Substitutions at the interface of a two-helix minibinder and a HIT family protein

The target is a HIT family protein from an Ignavibacteria bacterium, and the binder is a 64-residue minibinder. The site poses a mixed chemical problem. Along one target helix, Phe141 and Ile145 offer a greasy strip interrupted by the polar Asn144 and Thr148. Acids surround it: Asp137, Glu138, Glu149 and Glu151. Nearby loops add Arg44, Tyr109, Asp111 and Asp112, so basic and acidic groups lie close together. A binder has to cover the strip while placing its charges with care.

Target sequence: MSAKEKNFCGICESIELIGKNKHRFFVAELETGYIILGDRQYFRGYTVFLCKKHVTELHLLEKNFREKYFKELCFVSEAVYNCFLPHKLNYEILGNIYPHLHCHIFPRYPDDPGFKDPVWFKVSELAKSDKHIPGEDELQFLKNILLTELEKTKGIYIVNKVRF

Starting binder sequence: MDKEVRERFKKLEKLLLKLIKKAASSDDDPEGKSSFSRRYRRIAERMFERNGLDFKEAIKEAMK

Predicted structure:
Amino acid sequence: MSAKEKNFCGICESIELIGKNKHRFFVAELETGYIILGDRQYFRGYTVFLCKKHVTELHLLEKNFREKYFKELCFVSEAVYNCFLPHKLNYEILGNIYPHLHCHIFPRYPDDPGFKDPVWFKVSELAKSDKHIPGEDELQFLKNILLTELEKTKGIYIVNKVRF
Amino acid sequence: MDKEVRERFKKLEKLLLKLIKKAASSDDDPEGKSSFSRRYRRIAERMFERNGLDFKEAIKEAMK
Repeated sequence: MSAKEKNFCGICESIELIGKNKHRFFVAELETGYIILGDRQYFRGYTVFLCKKHVTELHLLEKNFREKYFKELCFVSEAVYNCFLPHKLNYEILGNIYPHLHCHIFPRYPDDPGFKDPVWFKVSELAKSDKHIPGEDELQFLKNILLTELEKTKGIYIVNKVRF
Repeated sequence: MDKEVRERFKKLEKLLLKLIKKAASSDDDPEGKSSFSRRYRRIAERMFERNGLDFKEAIKEAMK
């Protein structure tokens, strides 16, 4: 992968910020990926699992790494579910804008407007507003509770974690 | 319980109190604020229970 192509990747840029301890939404690093909170918390507990490898598709990952990535995604899902108490989790591996592999995890609650609709129309609308960007106290609260559940998840190995 | 986790929950008590006070002082949409505050309260109560801690006692201590 050329340096120019890496510079056009927002996921690689997020990973670089995490390495510099400058990513505001970073929660924890696992062996295959990074856990960050979404920058809008309309869907409370919205979390993203970034893949460490800059590949566009699941089948392009080396087999052992791919299996571990999914195992770790399940650990993240358990923590998000136990932490945020959703009725349902929605998983999205899309990537039309940033093809670098990453999975969105959206907690869904039946009393939210548009609960039965897919999240992406609402996500696009939310990106145009600051209303649901968490303040520092809220962000610290969300990071702490998610990190606590991650640490309780059996089988997980946390390489690095946010400091408070 | 692990010392690090216990210290984390002491910080969570303070943060939760700040968030509850902020929501209570707003004169905005009561349904949105009420739903928001209830969800965070329930999340915190669940987290204290899962860690063997008494949420009501923890809030009482944090208010001193």

In the starting design, helix 1 of the binder laid Leu12, Leu15, Leu16 and Leu19 against the strip, with Arg8 at one end and Lys18 near the other. Helix 2 added Arg39, Tyr40, Ile43, Met47 and Arg50. This design was the first template. The structures and the verdicts below all come from computation; no affinity was measured.

Trial 1 combined L12F and R42W. Leu12 of the binder packed on the target's Phe141, Asn144 and Ile145, while Arg42 only grazed Leu85. The predicted binding verdict for the pair was worsened, so the template stayed as it was. Neither new side chain was placed reliably, so no new contacts can be read. Both newcomers are large aromatics, and bulk may have been the difficulty, though the pair cannot say at which position.

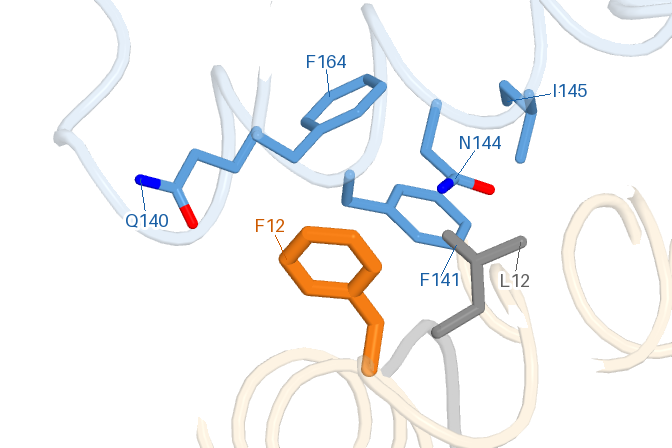
L12F in close-up, with the old side chain gray, the new one orange, and target residues including Phe141, Asn144 and Ile145 blue. Throughout, dashed lines are the polar contacts of just the one model drawn; the description keeps to bonds found in a majority of the models.

Trial 2 combined L12I and S35K. Leu12 had the same three contacts as before, and Ser35 on helix 2 came only marginally near Asp111. The double variant was a keeper, predicted to bind the target far better, and became the template. Ile12 kept all of Leu12's contacts. Lys35 gained a salt bridge with Asp112 and a hydrogen bond to the backbone of Asp111. A positive charge beside two acids is a likely contributor, but the substitutions were not separated.

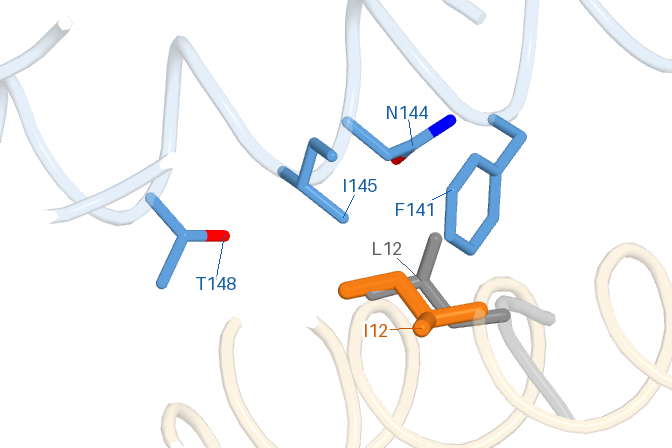
L12I in close-up, with target residues Phe141, Asn144, Ile145 and Thr148.

Trial 3 combined R8Y and R39S. Arg8 packed on Asn144 and Leu147, hydrogen-bonded to Thr148 and formed a salt bridge with Glu151, with Lys161 close by as a like charge. Arg39 packed on Tyr109 and paired with Asp111 and Asp112. As a result of the two changes, predicted affinity was lost by a large margin, and the template stood. Tyr8 hydrogen-bonded to Asn144 and Thr148 and packed on Phe164, while Ser39 reached only Arg44. The likely cost was charge: neither newcomer could replace an arginine's salt bridges.

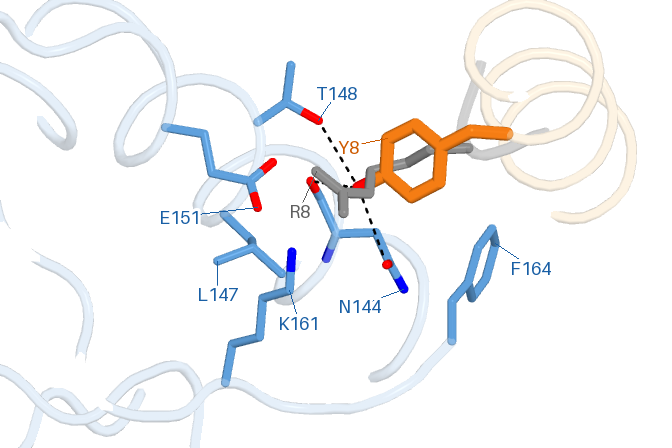
R8Y in close-up, with target residues including Asn144, Thr148, Glu151 and Phe164.

Trial 4 combined K18R and R42E. Lys18 held a salt bridge with Asp137, and Arg42 now packed on Leu85. Against the template, the pair was predicted to leave the binder essentially unchanged, and it was not carried forward. Arg18 kept the salt bridge, as expected when one positive side chain replaces another. Glu42 had no steady contact with the target.

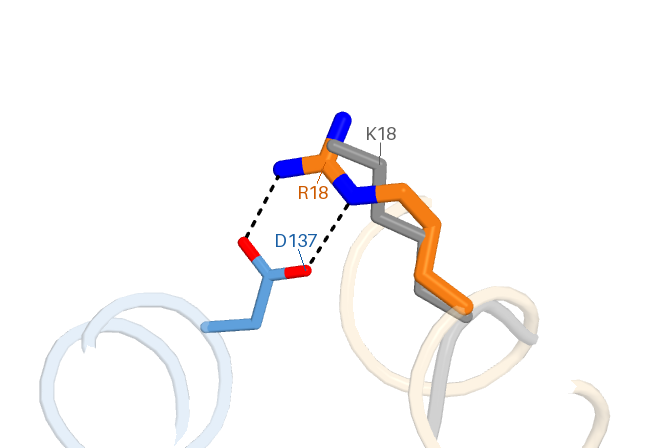
K18R in close-up, with target residue Asp137.

Trial 5 combined R8L and R42F. Arg8 still had its contacts with Asn144, Leu147, Thr148 and Glu151, and Arg42 its packing on Leu85. The modelled binding verdict was greatly worsened, and the template was retained. Neither new side chain had a dependable position. Leucine can neither hydrogen-bond through its side chain nor pair with Glu151, which may explain part of the loss.

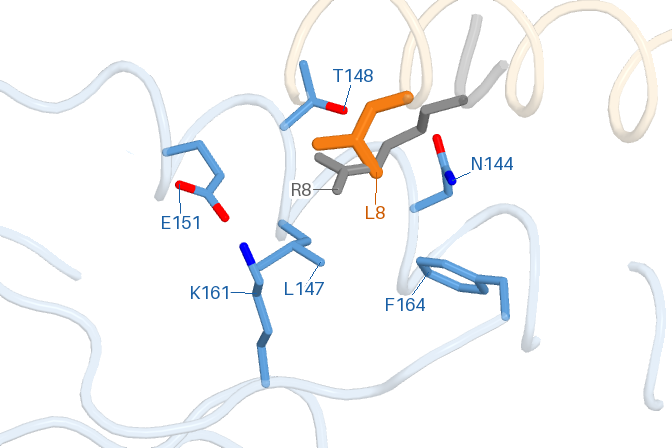
R8L in close-up, with target residues including Asn144, Leu147, Thr148 and Glu151.

Trial 6 combined R8G and Y40Q. Arg8's contacts were unchanged. Tyr40 on helix 2 hydrogen-bonded to Arg44 and Glu138 and packed on both, as well as on Phe141 and Leu142. The double variant was a drop, predicted to bind the target far worse, so the template remained. The model did not settle either residue. Glycine has no side chain to replace arginine's, and glutamine lacks tyrosine's aromatic ring; either could have contributed.

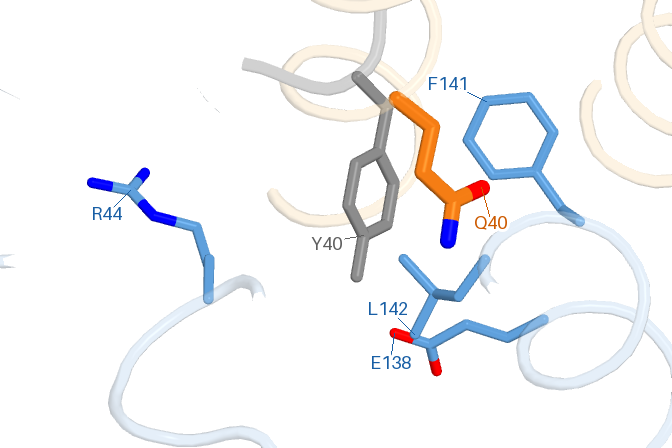
Y40Q in close-up, with target residues Arg44, Glu138, Phe141 and Leu142.

Trial 7 combined E4A and R50K. Glu4, near the start of helix 1, formed a salt bridge with Lys161. Arg50 packed on Asn82 and paired with Glu149. As a result of these substitutions, predicted affinity was gained, and the pair entered the template. Ala4 had no steady contact, Lys50 kept the salt bridge with Glu149, and Lys35 lost its hydrogen bond to the backbone of Asp111. These contacts show no gain, so they do not explain the improvement.

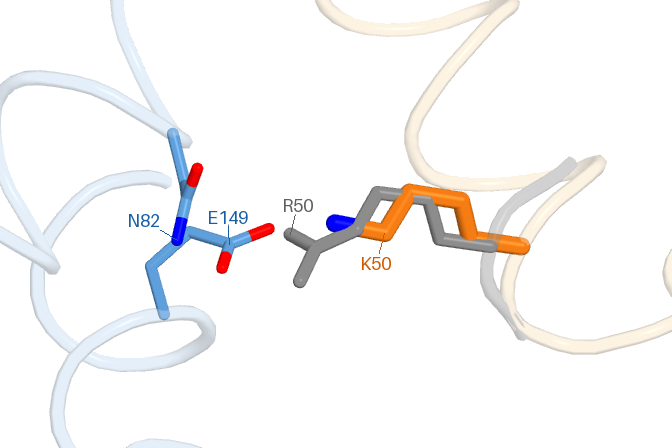
R50K in close-up, with target residues Asn82 and Glu149.

Trial 8 combined R8K and Y40D. Arg8 and Tyr40 had the contacts described above. Against the template, the pair was predicted to leave a much poorer binder, and it was set aside. Lys8 kept the salt bridge with Glu151 and packed on Thr148, but lost Asn144 and Leu147. Asp40 paired with Arg44 yet sat near Glu138, an acid facing an acid. That repulsion is a plausible part of the loss.

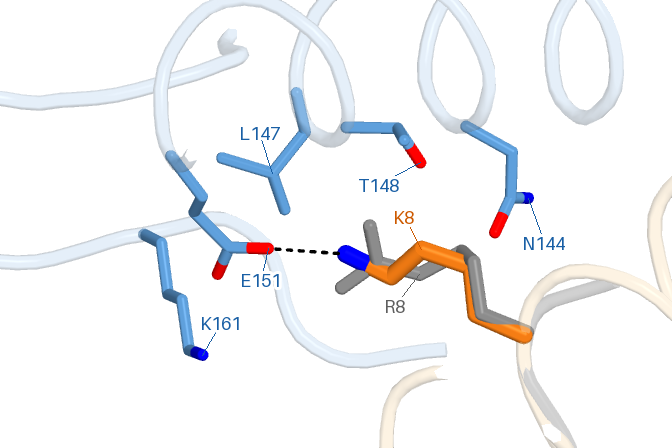
R8K in close-up, with target residues including Asn144, Leu147, Thr148 and Glu151.

Trial 9 combined R39M and R46E. Arg39 packed on Tyr109 and paired with Asp111 and Asp112, and Arg46 packed on Leu85. The predicted binding verdict was steady, and the template did not change. Met39 packed on Arg44 and Tyr109 without the salt bridges, and Glu46 still packed on Leu85. Packing by the flexible, nonpolar methionine may have offset the lost charge pairs.

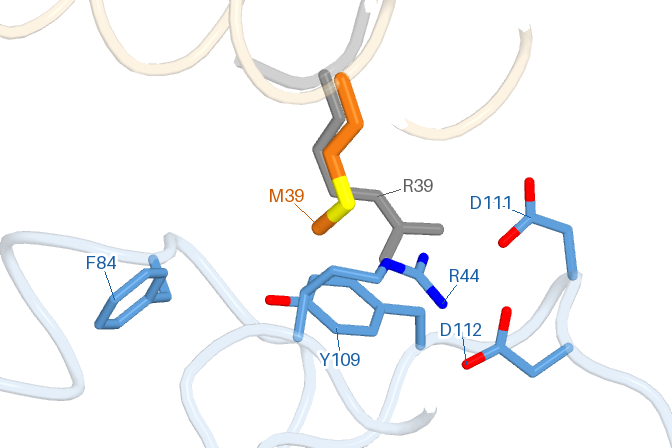
R39M in close-up, with target residues including Arg44, Tyr109, Asp111 and Asp112.

Trial 10 combined I12L and R39E. Ile12 packed on Phe141, Asn144 and Ile145, and Arg39 was again paired with the two aspartates. The double variant was a drop, with far worse binding predicted, and the template held. Leu12 made the same contacts as Ile12. Glu39 formed a salt bridge with Arg44 but gave up those with Asp111 and Asp112. Putting a negative charge in this acidic neighborhood is the likelier fault, though the pair does not prove it.

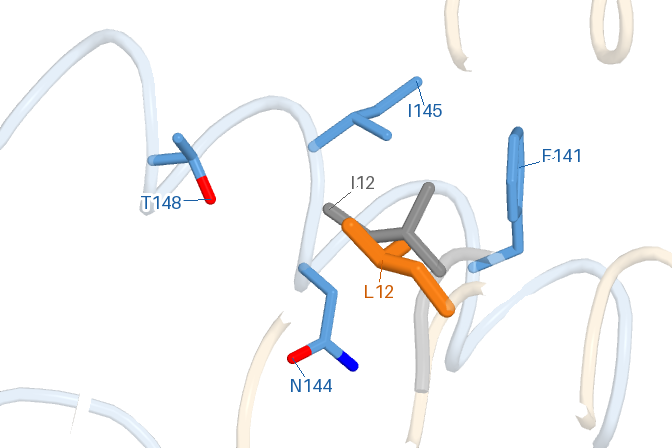
I12L in close-up, with target residues Phe141, Asn144, Ile145 and Thr148.

Trial 11 combined L15T and L19Q. Leu15 packed on Asp137, Gln140 and Phe141, and Leu19 on Asp137, Glu138 and Phe141. As a result of the two changes, predicted affinity was lost, again by a large margin, and the template was kept. Neither replacement had a trustworthy position. Both put polar groups where leucines had covered Phe141, a probable cost.

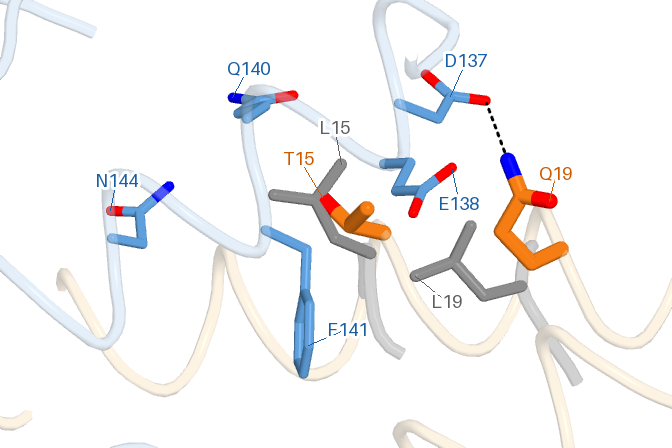
L15T and L19Q in close-up, with target residues including Asp137, Glu138, Gln140 and Phe141.

Trial 12 combined F36L and Y40V. Phe36 packed on Arg44, while Tyr40 had its hydrogen bonds to Arg44 and Glu138 and its broad packing. Against the template, the pair was predicted to leave a far poorer binder, and it was rejected. Neither new residue was confidently placed. Both substitutions removed an aromatic ring, and valine also lacks tyrosine's hydroxyl.

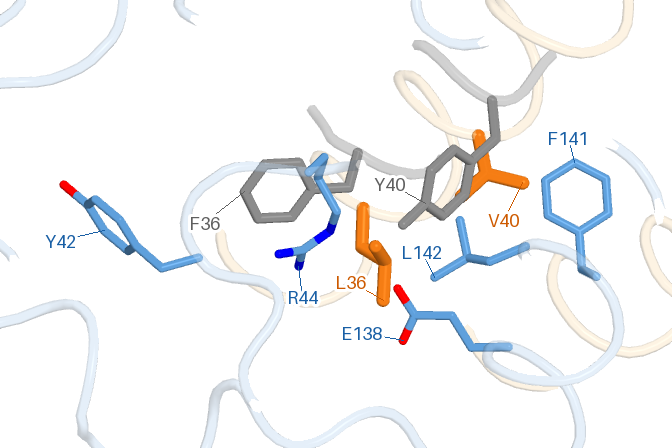
F36L and Y40V in close-up, with target residues including Arg44, Glu138, Phe141 and Leu142.

Trial 13 combined L16I and K50L. Leu16 packed on Phe141, and Lys50 formed a salt bridge with Glu149. The computed binding verdict was much worsened, leaving the template in place. Ile16 still packed on Phe141, whereas Leu50 had no steady contact. Losing the positive charge opposite Glu149 is a reasonable suspect.

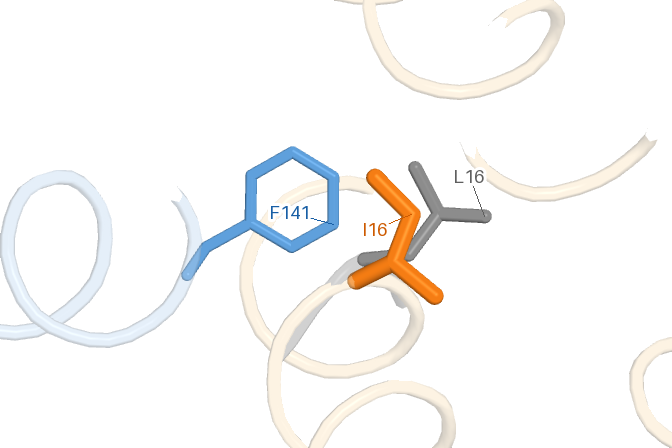
L16I in close-up, with target residue Phe141.

Trial 14 combined I12T and F36T. Ile12 covered Phe141, Asn144 and Ile145, and Phe36 packed on Arg44. The double variant was a drop, expected to bind the target far worse, and the template stayed. Thr12 kept Phe141 and hydrogen-bonded to Asn144 but lost Ile145; Thr36 still packed on Arg44. Smaller, more polar side chains probably gave poorer nonpolar cover.

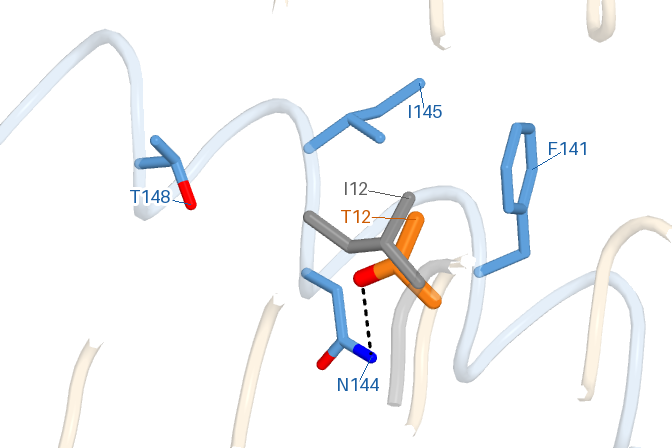
I12T in close-up, with target residues Phe141, Asn144, Ile145 and Thr148.

Trial 15 combined S34R and R39H. Ser34 had no steady contact, and Arg39 packed on Tyr109 and paired with Asp111 and Asp112. As a result of this pair, predicted affinity was gained, and both substitutions joined the template. Arg34 also had no steady contact. His39 gave up the salt bridges, but packed on Arg44 and Tyr109 and hydrogen-bonded to Arg44 and to the backbone of Phe84. Histidine, both polar and aromatic, plausibly suits this mixed corner.

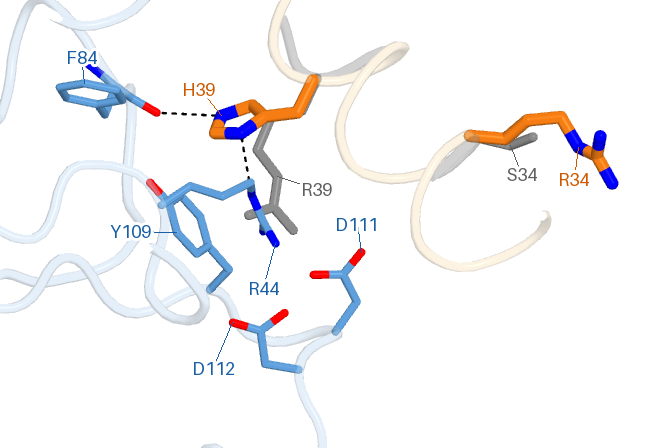
S34R and R39H in close-up, with target residues including Arg44, Phe84, Tyr109 and Asp111.

Trial 16 combined K11Y and K18R. Lys11 made only passing contact with Asn144 and Phe164, and Lys18 paired with Asp137. Against the template, the pair was predicted to leave the binder about as it was, so it was not adopted. Tyr11 packed on Asn144 and Phe164, and Arg18 kept the salt bridge. Arg8, however, lost its hydrogen bond to Asn144, which may have offset the added packing.

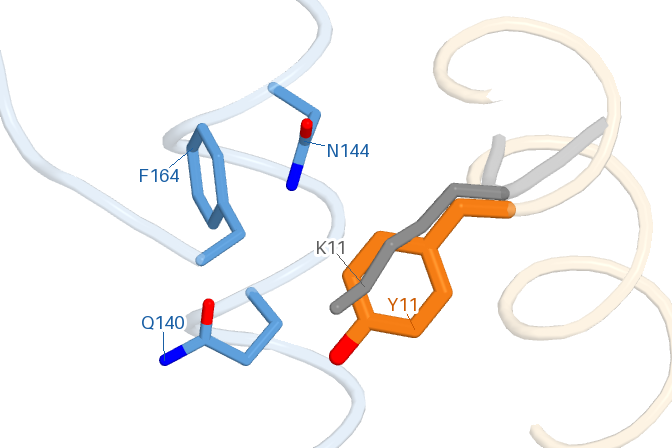
K11Y in close-up, with target residues Gln140, Asn144 and Phe164.

The best design overall was therefore the template from trial 15, predicted to bind far better than the start. It carries E4A, L12I, S34R, S35K, R39H and R50K.

Final binder sequence: MDKAVRERFKKIEKLLLKLIKKAASSDDDPEGKRKFSRHYRRIAERMFEKNGLDFKEAIKEAMK

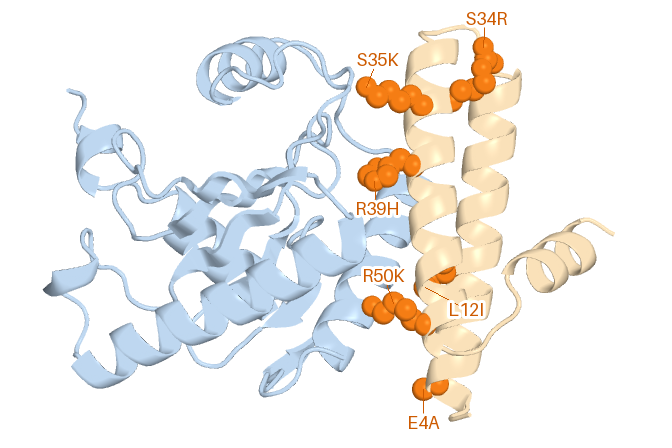
The whole final complex, with the target pale blue, the binder pale orange, and the side chains that differ from the start shown as orange spheres.

For this target, the predictions favor a nonpolar face on helix 1, with isoleucine at position 12 and leucines at 15, 16 and 19 covering Phe141 and its neighbors. They favor arginine at position 8: tyrosine, leucine, glycine and lysine all appeared in strongly losing pairs, and lysine's case suggests that charge alone is not enough. Tyrosine at 40 and phenylalanine at 36 also look worth keeping, since every pair that replaced either one lost heavily. Positive side chains suit position 35, beside Asp111 and Asp112, and position 50, opposite Glu149; at 18, lysine and arginine seem interchangeable. Position 39 accepts more variety, with histidine the best supported and glutamate a poor prospect. The predictions advise against polar replacements along the leucine face and acids close to the target's acids. Because every trial changed two residues, each of these lessons is a strong hint rather than an isolated effect.